The target was an ATP synthase subunit delta-like protein, or possibly one domain of it, and the starting design was a helical minibinder of 79 residues.

Target: MSEMSQVAQPYAKAAFEFACSRNALSLWQNLLQSASQISNDTQMRMLLSHPLTAQYGSQLLQELCQPKGNPYTNNFLQLLARNQRLNALPEIYQQFIQLQQTQAKQETVEIITARSLTTQQEHQLNHALAKRLNRQVTLHIQVDPKLLAGLIIHIGDWMLDRSIRG

Starting design: DEEEFIRSVLSVFKKLRRQAKTSDLREFIKRLFKPMFSELEREVLKILRKYGGADSSKLKQLLKLIKQLKKEIDAFEAQ

In silico complex, binder last:
């Protein structure tokens, strides 16, 4: 856990959450990748890190990045420049990618059950599903009293019905 | 180190100038670097006024280079 990793974390999280909310993950990923590559040049890092030149550095990044950004990504680069954090761009990009990979490995599973589950039962179900699906699982559990026993599992379009109705 | 910082900025400018193939990129370079070099020149002058002496010879050379590059931006602009 480096100091740069800690500095980068709130920026990477904010960028990722914003990109998710705008359905723009691909754009932000490509923009941050480009900015990270440019900012890794030793001489460019000097320009980007210094208080006298950091704002000019954000304008350079906005012009040089491929693909070009939009007002939101430009504002993000300007924010980093004002806070003297343009040097964190390589770590911000790496953490953005990690967040994206974690999301891709995360599955929401809807559970409809006859009776409420104990905490131990929820943990066991979560663990079994995570192992079977090879990813992290978030359980959304509903109790349907019309079921006599068992449960119904929905994963995306896929459904497994192990229930008994009355 | 101020000298290393200033030389890095000048090096970035030279790289971008060499790569500038379109009128839009050349105009962007002029708009960005001209005020930046003016700000760097003022900072070097402040350092020289405060700490003049033998240790300042490298800063004087950098000031001459900054002034030369500002003239090159003006010539670049005229094309």
């Amino acid at each position: 856990m480096s100091e740069m990793s800690q500095v980068a974390q709130p920026y990477a999280k904010a960028a990722f959450e914003f990109a998710c909310s705008r359905n723009a993950l691909s754009l932000w990923q490509n923009l941050l990748q480009s900015a990270s590559q440019i900012s890794n040049d030793t001489q460019m890092r000097m320009l980007l890190s210094h208080p006298l030149t950091a704002q000019y550095g954000s304008q350079l990044l906005q012009e040089l990045c491929q693909p070009k950004g939009n007002p939101y990504t430009n504002n993000f680069l300007q924010l980093l420049a004002r806070n003297q954090r343009l040097n964190a761009l390589p770590e911000i990009y790496q953490q953005f990618i990690q967040l994206q990979q974690t999301q891709a490995k995360q599955e929401t599973v809807e559970i409809i059950t006859a009776r409420s589950l104990t905490t131990q039962q929820e943990h066991q179900l979560n663990h079994a599903l995570a192992k079977r699906l090879n990813r992290q699982v978030t359980l959304h559990i509903q109790v349907d009293p019309k079921l006599l026993a068992g449960l119904i599992i929905h994963i995306g379009d896929w459904m497994l019905d192990r229930s008994i109705r009355g | 180190d101020e000298e290393e910082f200033i030389r890095s900025v000048l090096s970035v400018f030279k790289k971008l100038r060499r790569q500038a193939k379109t009128s839009d990129l050349r105009e962007f370079i002029k708009r960005l670097f001209k005020p930046m070099f003016s700000e760097l020149e003022r900072e070097v002058l402040k350092i020289l006024r405060k700490y003049g002496g033998a240790d300042s010879s490298k800063l004087k050379q950098l000031l001459k280079l900054i002034k030369q590059l500002k003239k090159e931006i003006d010539a670049f602009e005229a094309q």

Every structure and every change in binding described here was computed rather than measured.

The binder lay against the target with its first two helices. On the first, F5, V9, V12 and L16 covered a hydrophobic strip formed by target M44, M46, L47 and L64, while K15 made a salt bridge to target D41. On the second, F28, L32, P35 and M36 settled around target Y56 and L60, with E39 and E43 beside target L52. All substitutions below were in the binder.

## Step 1: L32I, M36A

With L32I and M36A present, the binder's hold was predicted to loosen sharply. No reliable pose emerged. Isoleucine kept the hydrophobic bulk at 32, but alanine probably could not fill the space M36 had occupied between target L47, T53 and Y56.

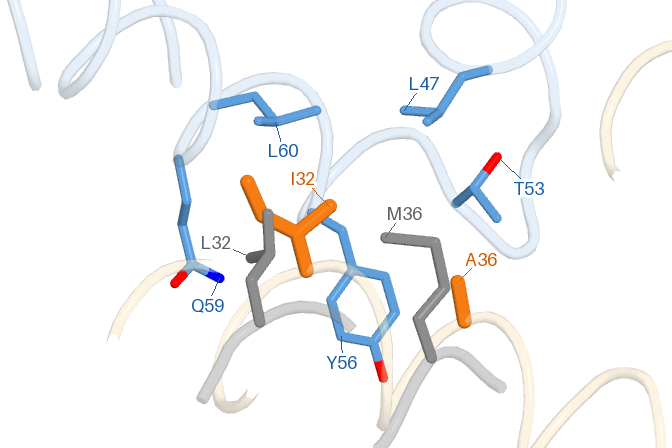
L32I and M36A laid onto the earlier pose near target L47, Y56 and L60, with old side chains gray, new ones orange and target residues blue. Each close-up shows one of several predicted models, with close polar atoms joined by dashes; some don't hold up in repeat predictions, and the text doesn't count them.

## Step 2: S8V, Q61S

The S8V, Q61S variant was a far worse predicted binder than the running best, and could not be docked with confidence. S8 had touched target Q43 and M46, while Q61, on the binder's third helix, had no steady partner. The contacts left the loss unexplained.

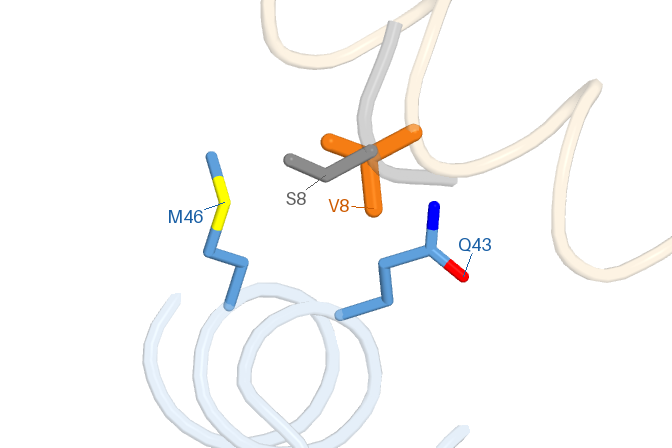
S8V beside target Q43 and M46.

## Step 3: V12I, L32V, F33L

When V12I, L32V and F33L were made, the binder was expected to bind much less well. Its placement became uncertain. Shortening L32, which had lain against target Y56, Q59 and L60, while also shrinking its neighbour may have left the second helix underpacked.

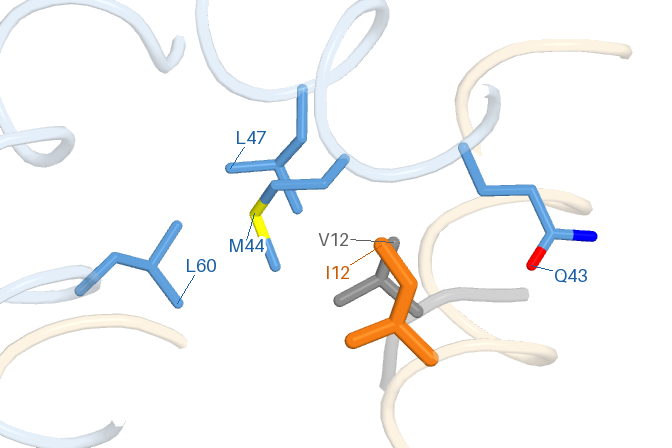
V12I among target Q43, M44, L47 and L60.

## Step 4: R18A, L32I, P35G

With R18A, L32I and P35G, the predicted hold tightened. I32 kept leucine's partners, and A18, like the arginine, made no steady target contact. Where proline had rested on target Y56, the G35 backbone now hydrogen-bonded to it, while binder E39 traded its own hydrogen bond to that tyrosine for packing. Removing proline may have let the helix settle, though no substitution was isolated. All three were carried forward.

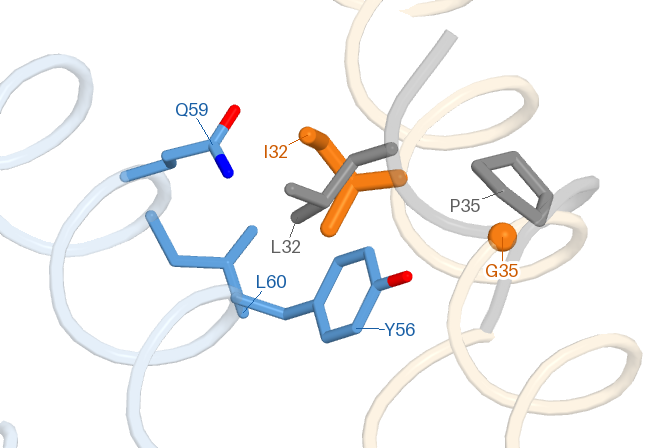
L32I and P35G beside target Y56, Q59 and L60.

## Step 5: K15R, L16F, F33Y

The K15R, L16F, F33Y variant was computed to be a much poorer binder than the running best. It had no dependable pose. Arginine preserved the charge facing target D41, so suspicion fell on the enlarged side chains: in the running best, L16 met target L60 and L64, and F33 met target L47 and L60.

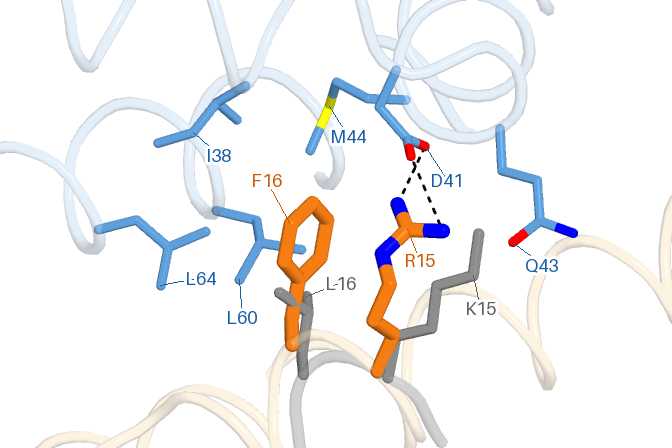
L16F and K15R near target D41, Q43, L60 and L64.

## Step 6: K15M, F28T, E43M

Making K15M, F28T and E43M greatly weakened predicted binding. M15 lost both the salt bridge to target D41 and the hydrogen bond to target Q43. The small T28 reached target E63 but no longer Q59 or L60, whereas binder M43 still touched target L52. Either loss could have mattered.

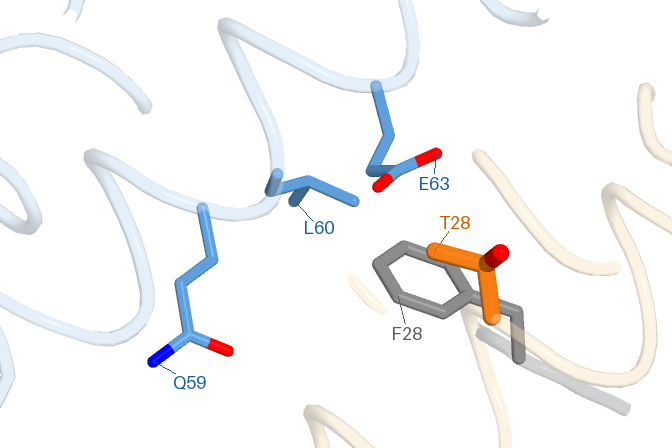
F28T facing target Q59, L60 and E63.

## Step 7: F28Y, M36L, L40F

With F28Y, M36L and L40F in place, the modelled grip slackened severely. No convincing complex formed. Branched leucine may have fitted poorly where flexible M36 had lain, or the added bulk at 28 and 40 may have crowded target L60 and L52.

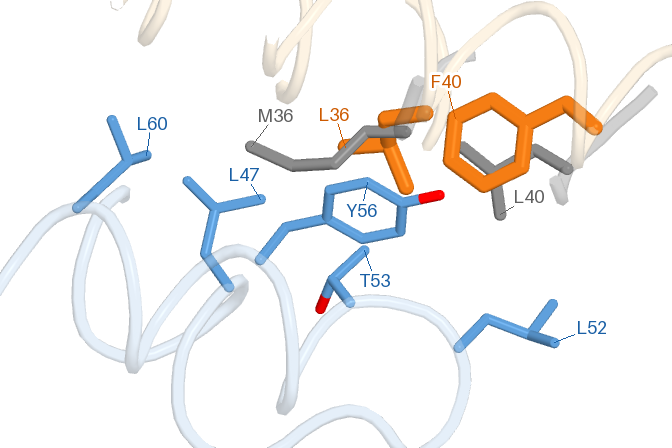
M36L and L40F near target L47, L52, T53 and Y56.

## Step 8: F5E, G35P, E39D

The F5E, G35P, E39D variant fell far below the running best in predicted binding, with no trustworthy pose. Glutamate put a charge where F5 had covered target M46, L47, H50 and T53, a likely penalty. The other substitutions reversed P35G and shortened a side chain that had reached target L52 and Y56.

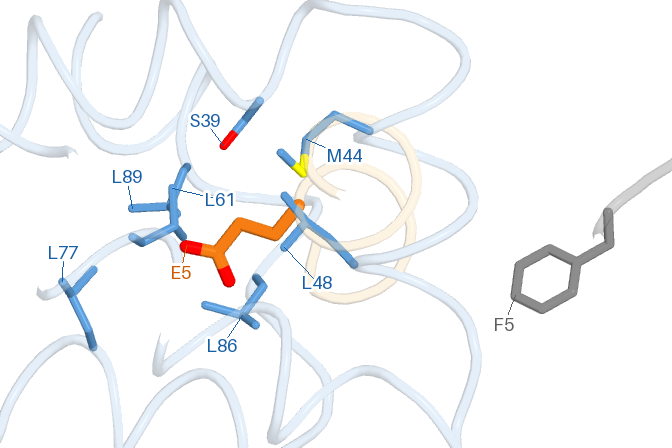
F5E laid onto the earlier pose, with target residues including M44, L48 and L61 drawn.

## Step 9: F5Y, F33L, E43Q

Once F5Y, F33L and E43Q were made, the design was expected to bind far more weakly. Its position was unresolved. The substitutions looked mild, but a hydroxyl at 5 may have been hard to bury, and leucine at 33 offered less surface to target L47 and L60.

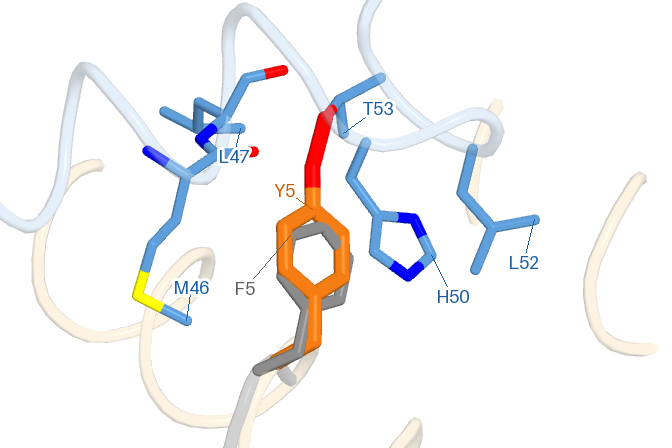
F5Y among target M46, L47, H50 and T53.

## Step 10: S8Q, V9M

With S8Q and V9M, the predicted hold loosened. Q8 kept target M46 but lost Q43, and M9 reached target T53 where valine had only grazed L47. Binder F5 lost target L47 and V12 lost target M44, suggesting that the longer side chains had nudged the first helix out of place.

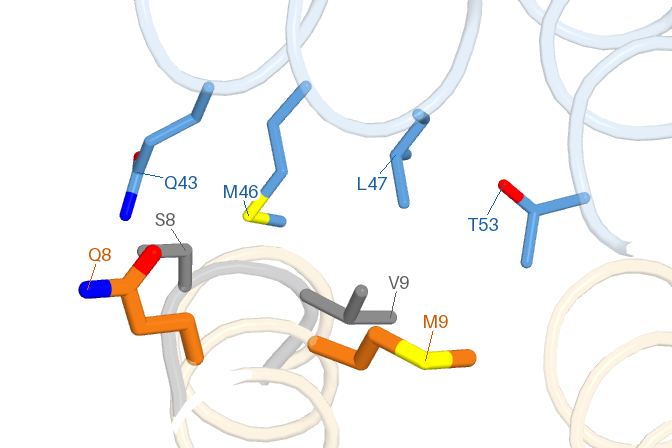
S8Q and V9M near target Q43, M46, L47 and T53.

## Step 11: V12I, G35K, L69K

The V12I, G35K, L69K variant was predicted to bind about as well as the running best. I12 retained target Q43, M44 and L47, K35 packed against target Y56 in place of the backbone hydrogen bond, and position 69 stayed clear of the target. That hydrogen bond therefore seemed dispensable. The variant was not kept.

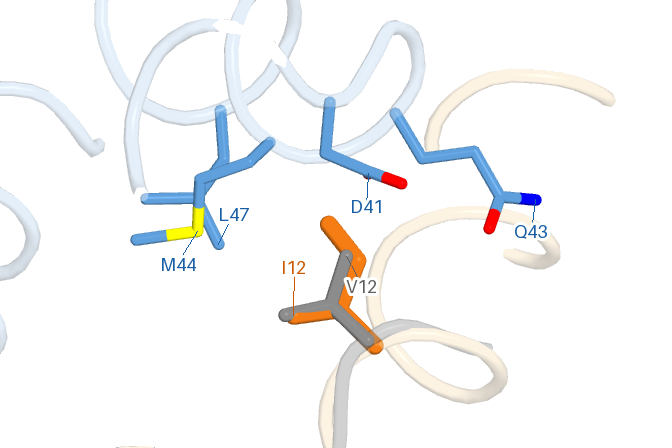
V12I beside target D41, Q43, M44 and L47.

## Step 12: L16M, M36E, E39G

When L16M, M36E and E39G were made, computed binding dropped steeply. The binder found no clear seat. Glutamate at 36 would have brought a charge against target L47 and Y56, and glycine at 39 removed packing on target L52 and Y56.

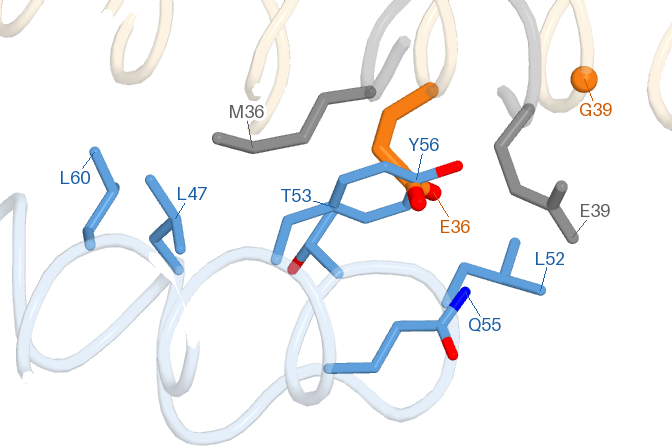
M36E and E39G laid onto the earlier pose near target L47, L52 and Y56.

## Step 13: M36A, E39A, E43D

With M36A, E39A and E43D present, the hold was expected to weaken drastically. No firm pose was found. All three shortened side chains along one face of the second helix, probably uncovering the patch around target L52, T53 and Y56.

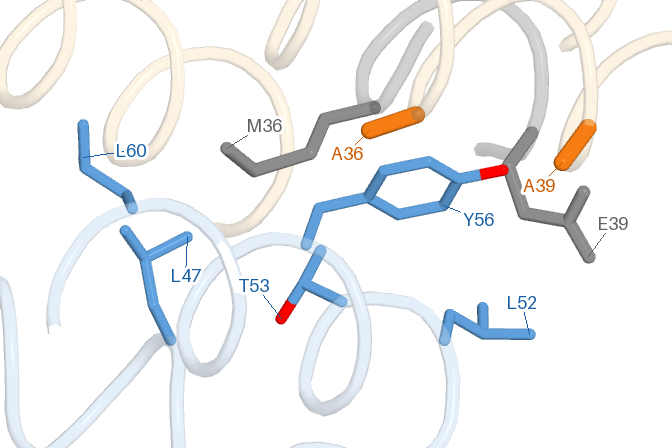
M36A and E39A facing target L47, L52, T53 and Y56.

## Step 14: L16Y, G35R, L40S

The L16Y, G35R, L40S variant was a far weaker predicted binder than the running best. Y16 added target M44 to leucine's partners, and R35 lay on target Y56, but S40 lost target L52. Binder K15 also lost its hydrogen bond to target Q43, and I32 left target L60, perhaps because the tyrosine wedged the surfaces apart.

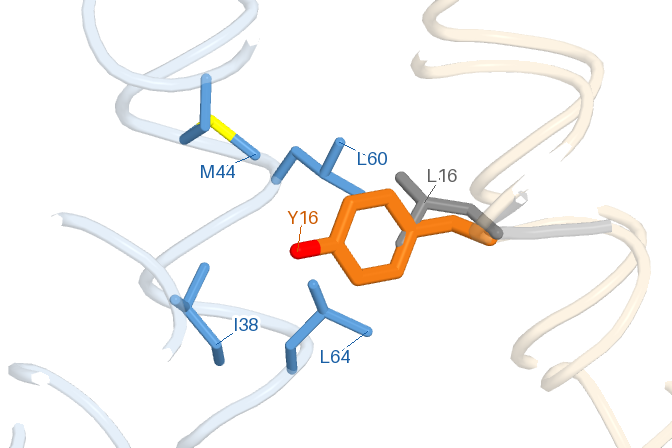
L16Y among target I38, M44, L60 and L64.

## Step 15: S8V, S11N, L69K

Making S8V, S11N and L69K improved predicted binding. V8 offered target Q43 and M46 a more hydrophobic surface than serine had, and binder M36 gained target L60. N11 only brushed target Q43, giving up serine's hydrogen bond, and K69 made no steady target contact. Valine was a plausible contributor, although it had also appeared in step 2's loss, with a different background and partner. All three were kept.

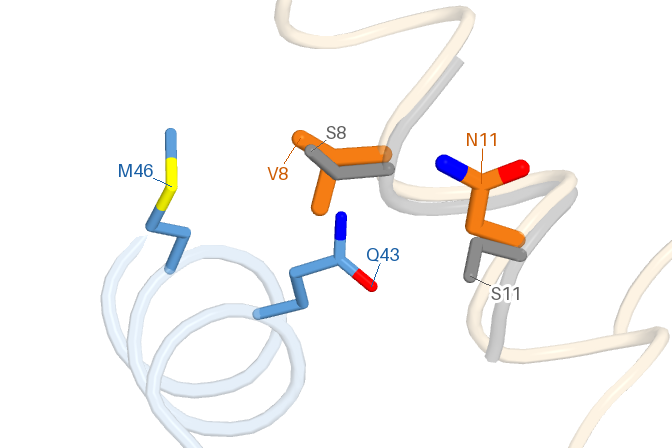
S8V and S11N beside target Q43 and M46.

## Step 16: L16Y, F28M, I32K

With L16Y, F28M and I32K, the modelled hold became much looser. Y16 hydrogen-bonded to target D41 but left M44 and L60, and M28 lost target Q59. K32 exchanged isoleucine's packing for a hydrogen bond to target Q59 and a salt bridge to E63. The new polar links apparently could not repay the lost hydrophobic cover.

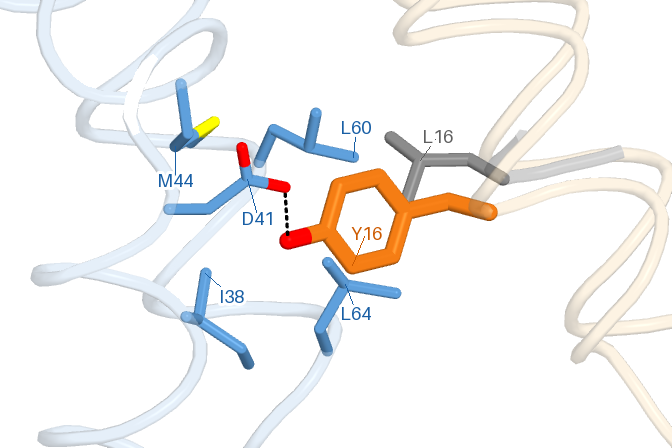
L16Y near target I38, D41, M44, L60 and L64.

## Step 17: N11A, F28H, F33Y

The N11A, F28H, F33Y variant was predicted to bind far worse than the running best, and gave no credible pose. N11 had had little contact to lose. More likely, making both phenylalanines more polar spoiled their packing around target L60.

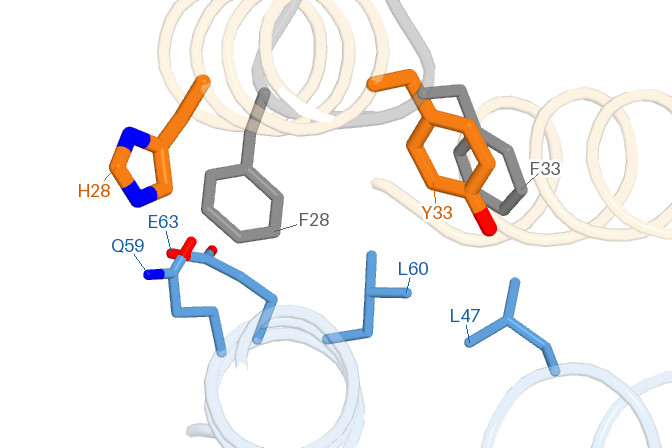
F28H and F33Y around target L47, Q59, L60 and E63.

## Step 18: V12I, K15R

When V12I and K15R were made, the binder was expected to bind better. I12 placed an extra methyl group against the same partners, target Q43, M44 and L47. R15 kept the salt bridge to target D41 and the hydrogen bond to Q43, to which binder N11 now also hydrogen-bonded. A snugger fit there may explain the gain, but neither substitution was tested alone. Both were kept.

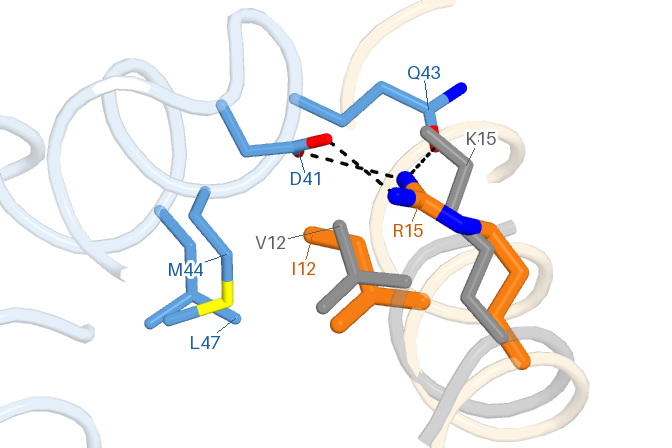
V12I and K15R beside target D41, Q43, M44 and L47.

## The design and its target

The step 18 design was the best overall, with a confidently modelled interface and far better predicted binding than the start. It carried S8V, S11N, V12I, K15R, R18A, L32I, P35G and L69K.

Final design: DEEEFIRVVLNIFKRLRAQAKTSDLREFIKRIFKGMFSELEREVLKILRKYGGADSSKLKQLLKLIKQKKKEIDAFEAQ

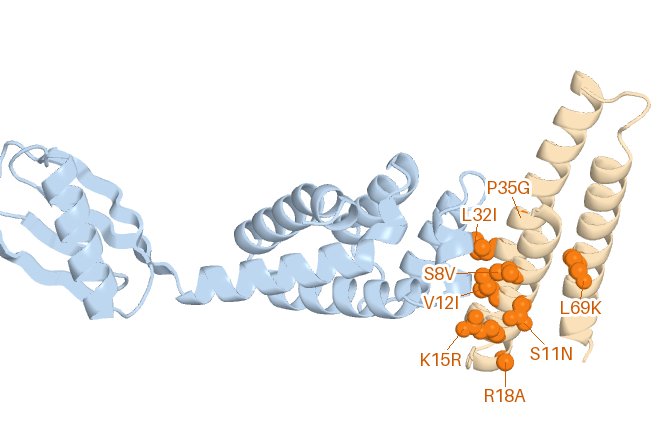
The whole final complex, target pale blue and binder pale orange, with side chains that differ from the start as orange spheres.

Since substitutions always came in groups, the preferences at single positions remained inferences. On the binder's first helix, the predictions favored phenylalanine at 5, compact hydrophobic residues at 8 and 12, and leucine at 16, covering target M44, M46, L47 and L64. They also favored a positive charge at 15 for target D41, and hydrogen bonds from 11 and 15 to target Q43.

On the second helix, they favored phenylalanines at 28 and 33, isoleucine or leucine at 32 and methionine at 36, packed around target L47, Y56 and L60. Glycine suited binder position 35, where lysine also seemed tolerated, and E39, L40 and E43 supplied the reach to cover target L52 and Y56. The predictions argued against shrinking these packing side chains, placing aromatic rings at 16, or introducing charges and polar rings into the hydrophobic centre, even where they offered new hydrogen bonds.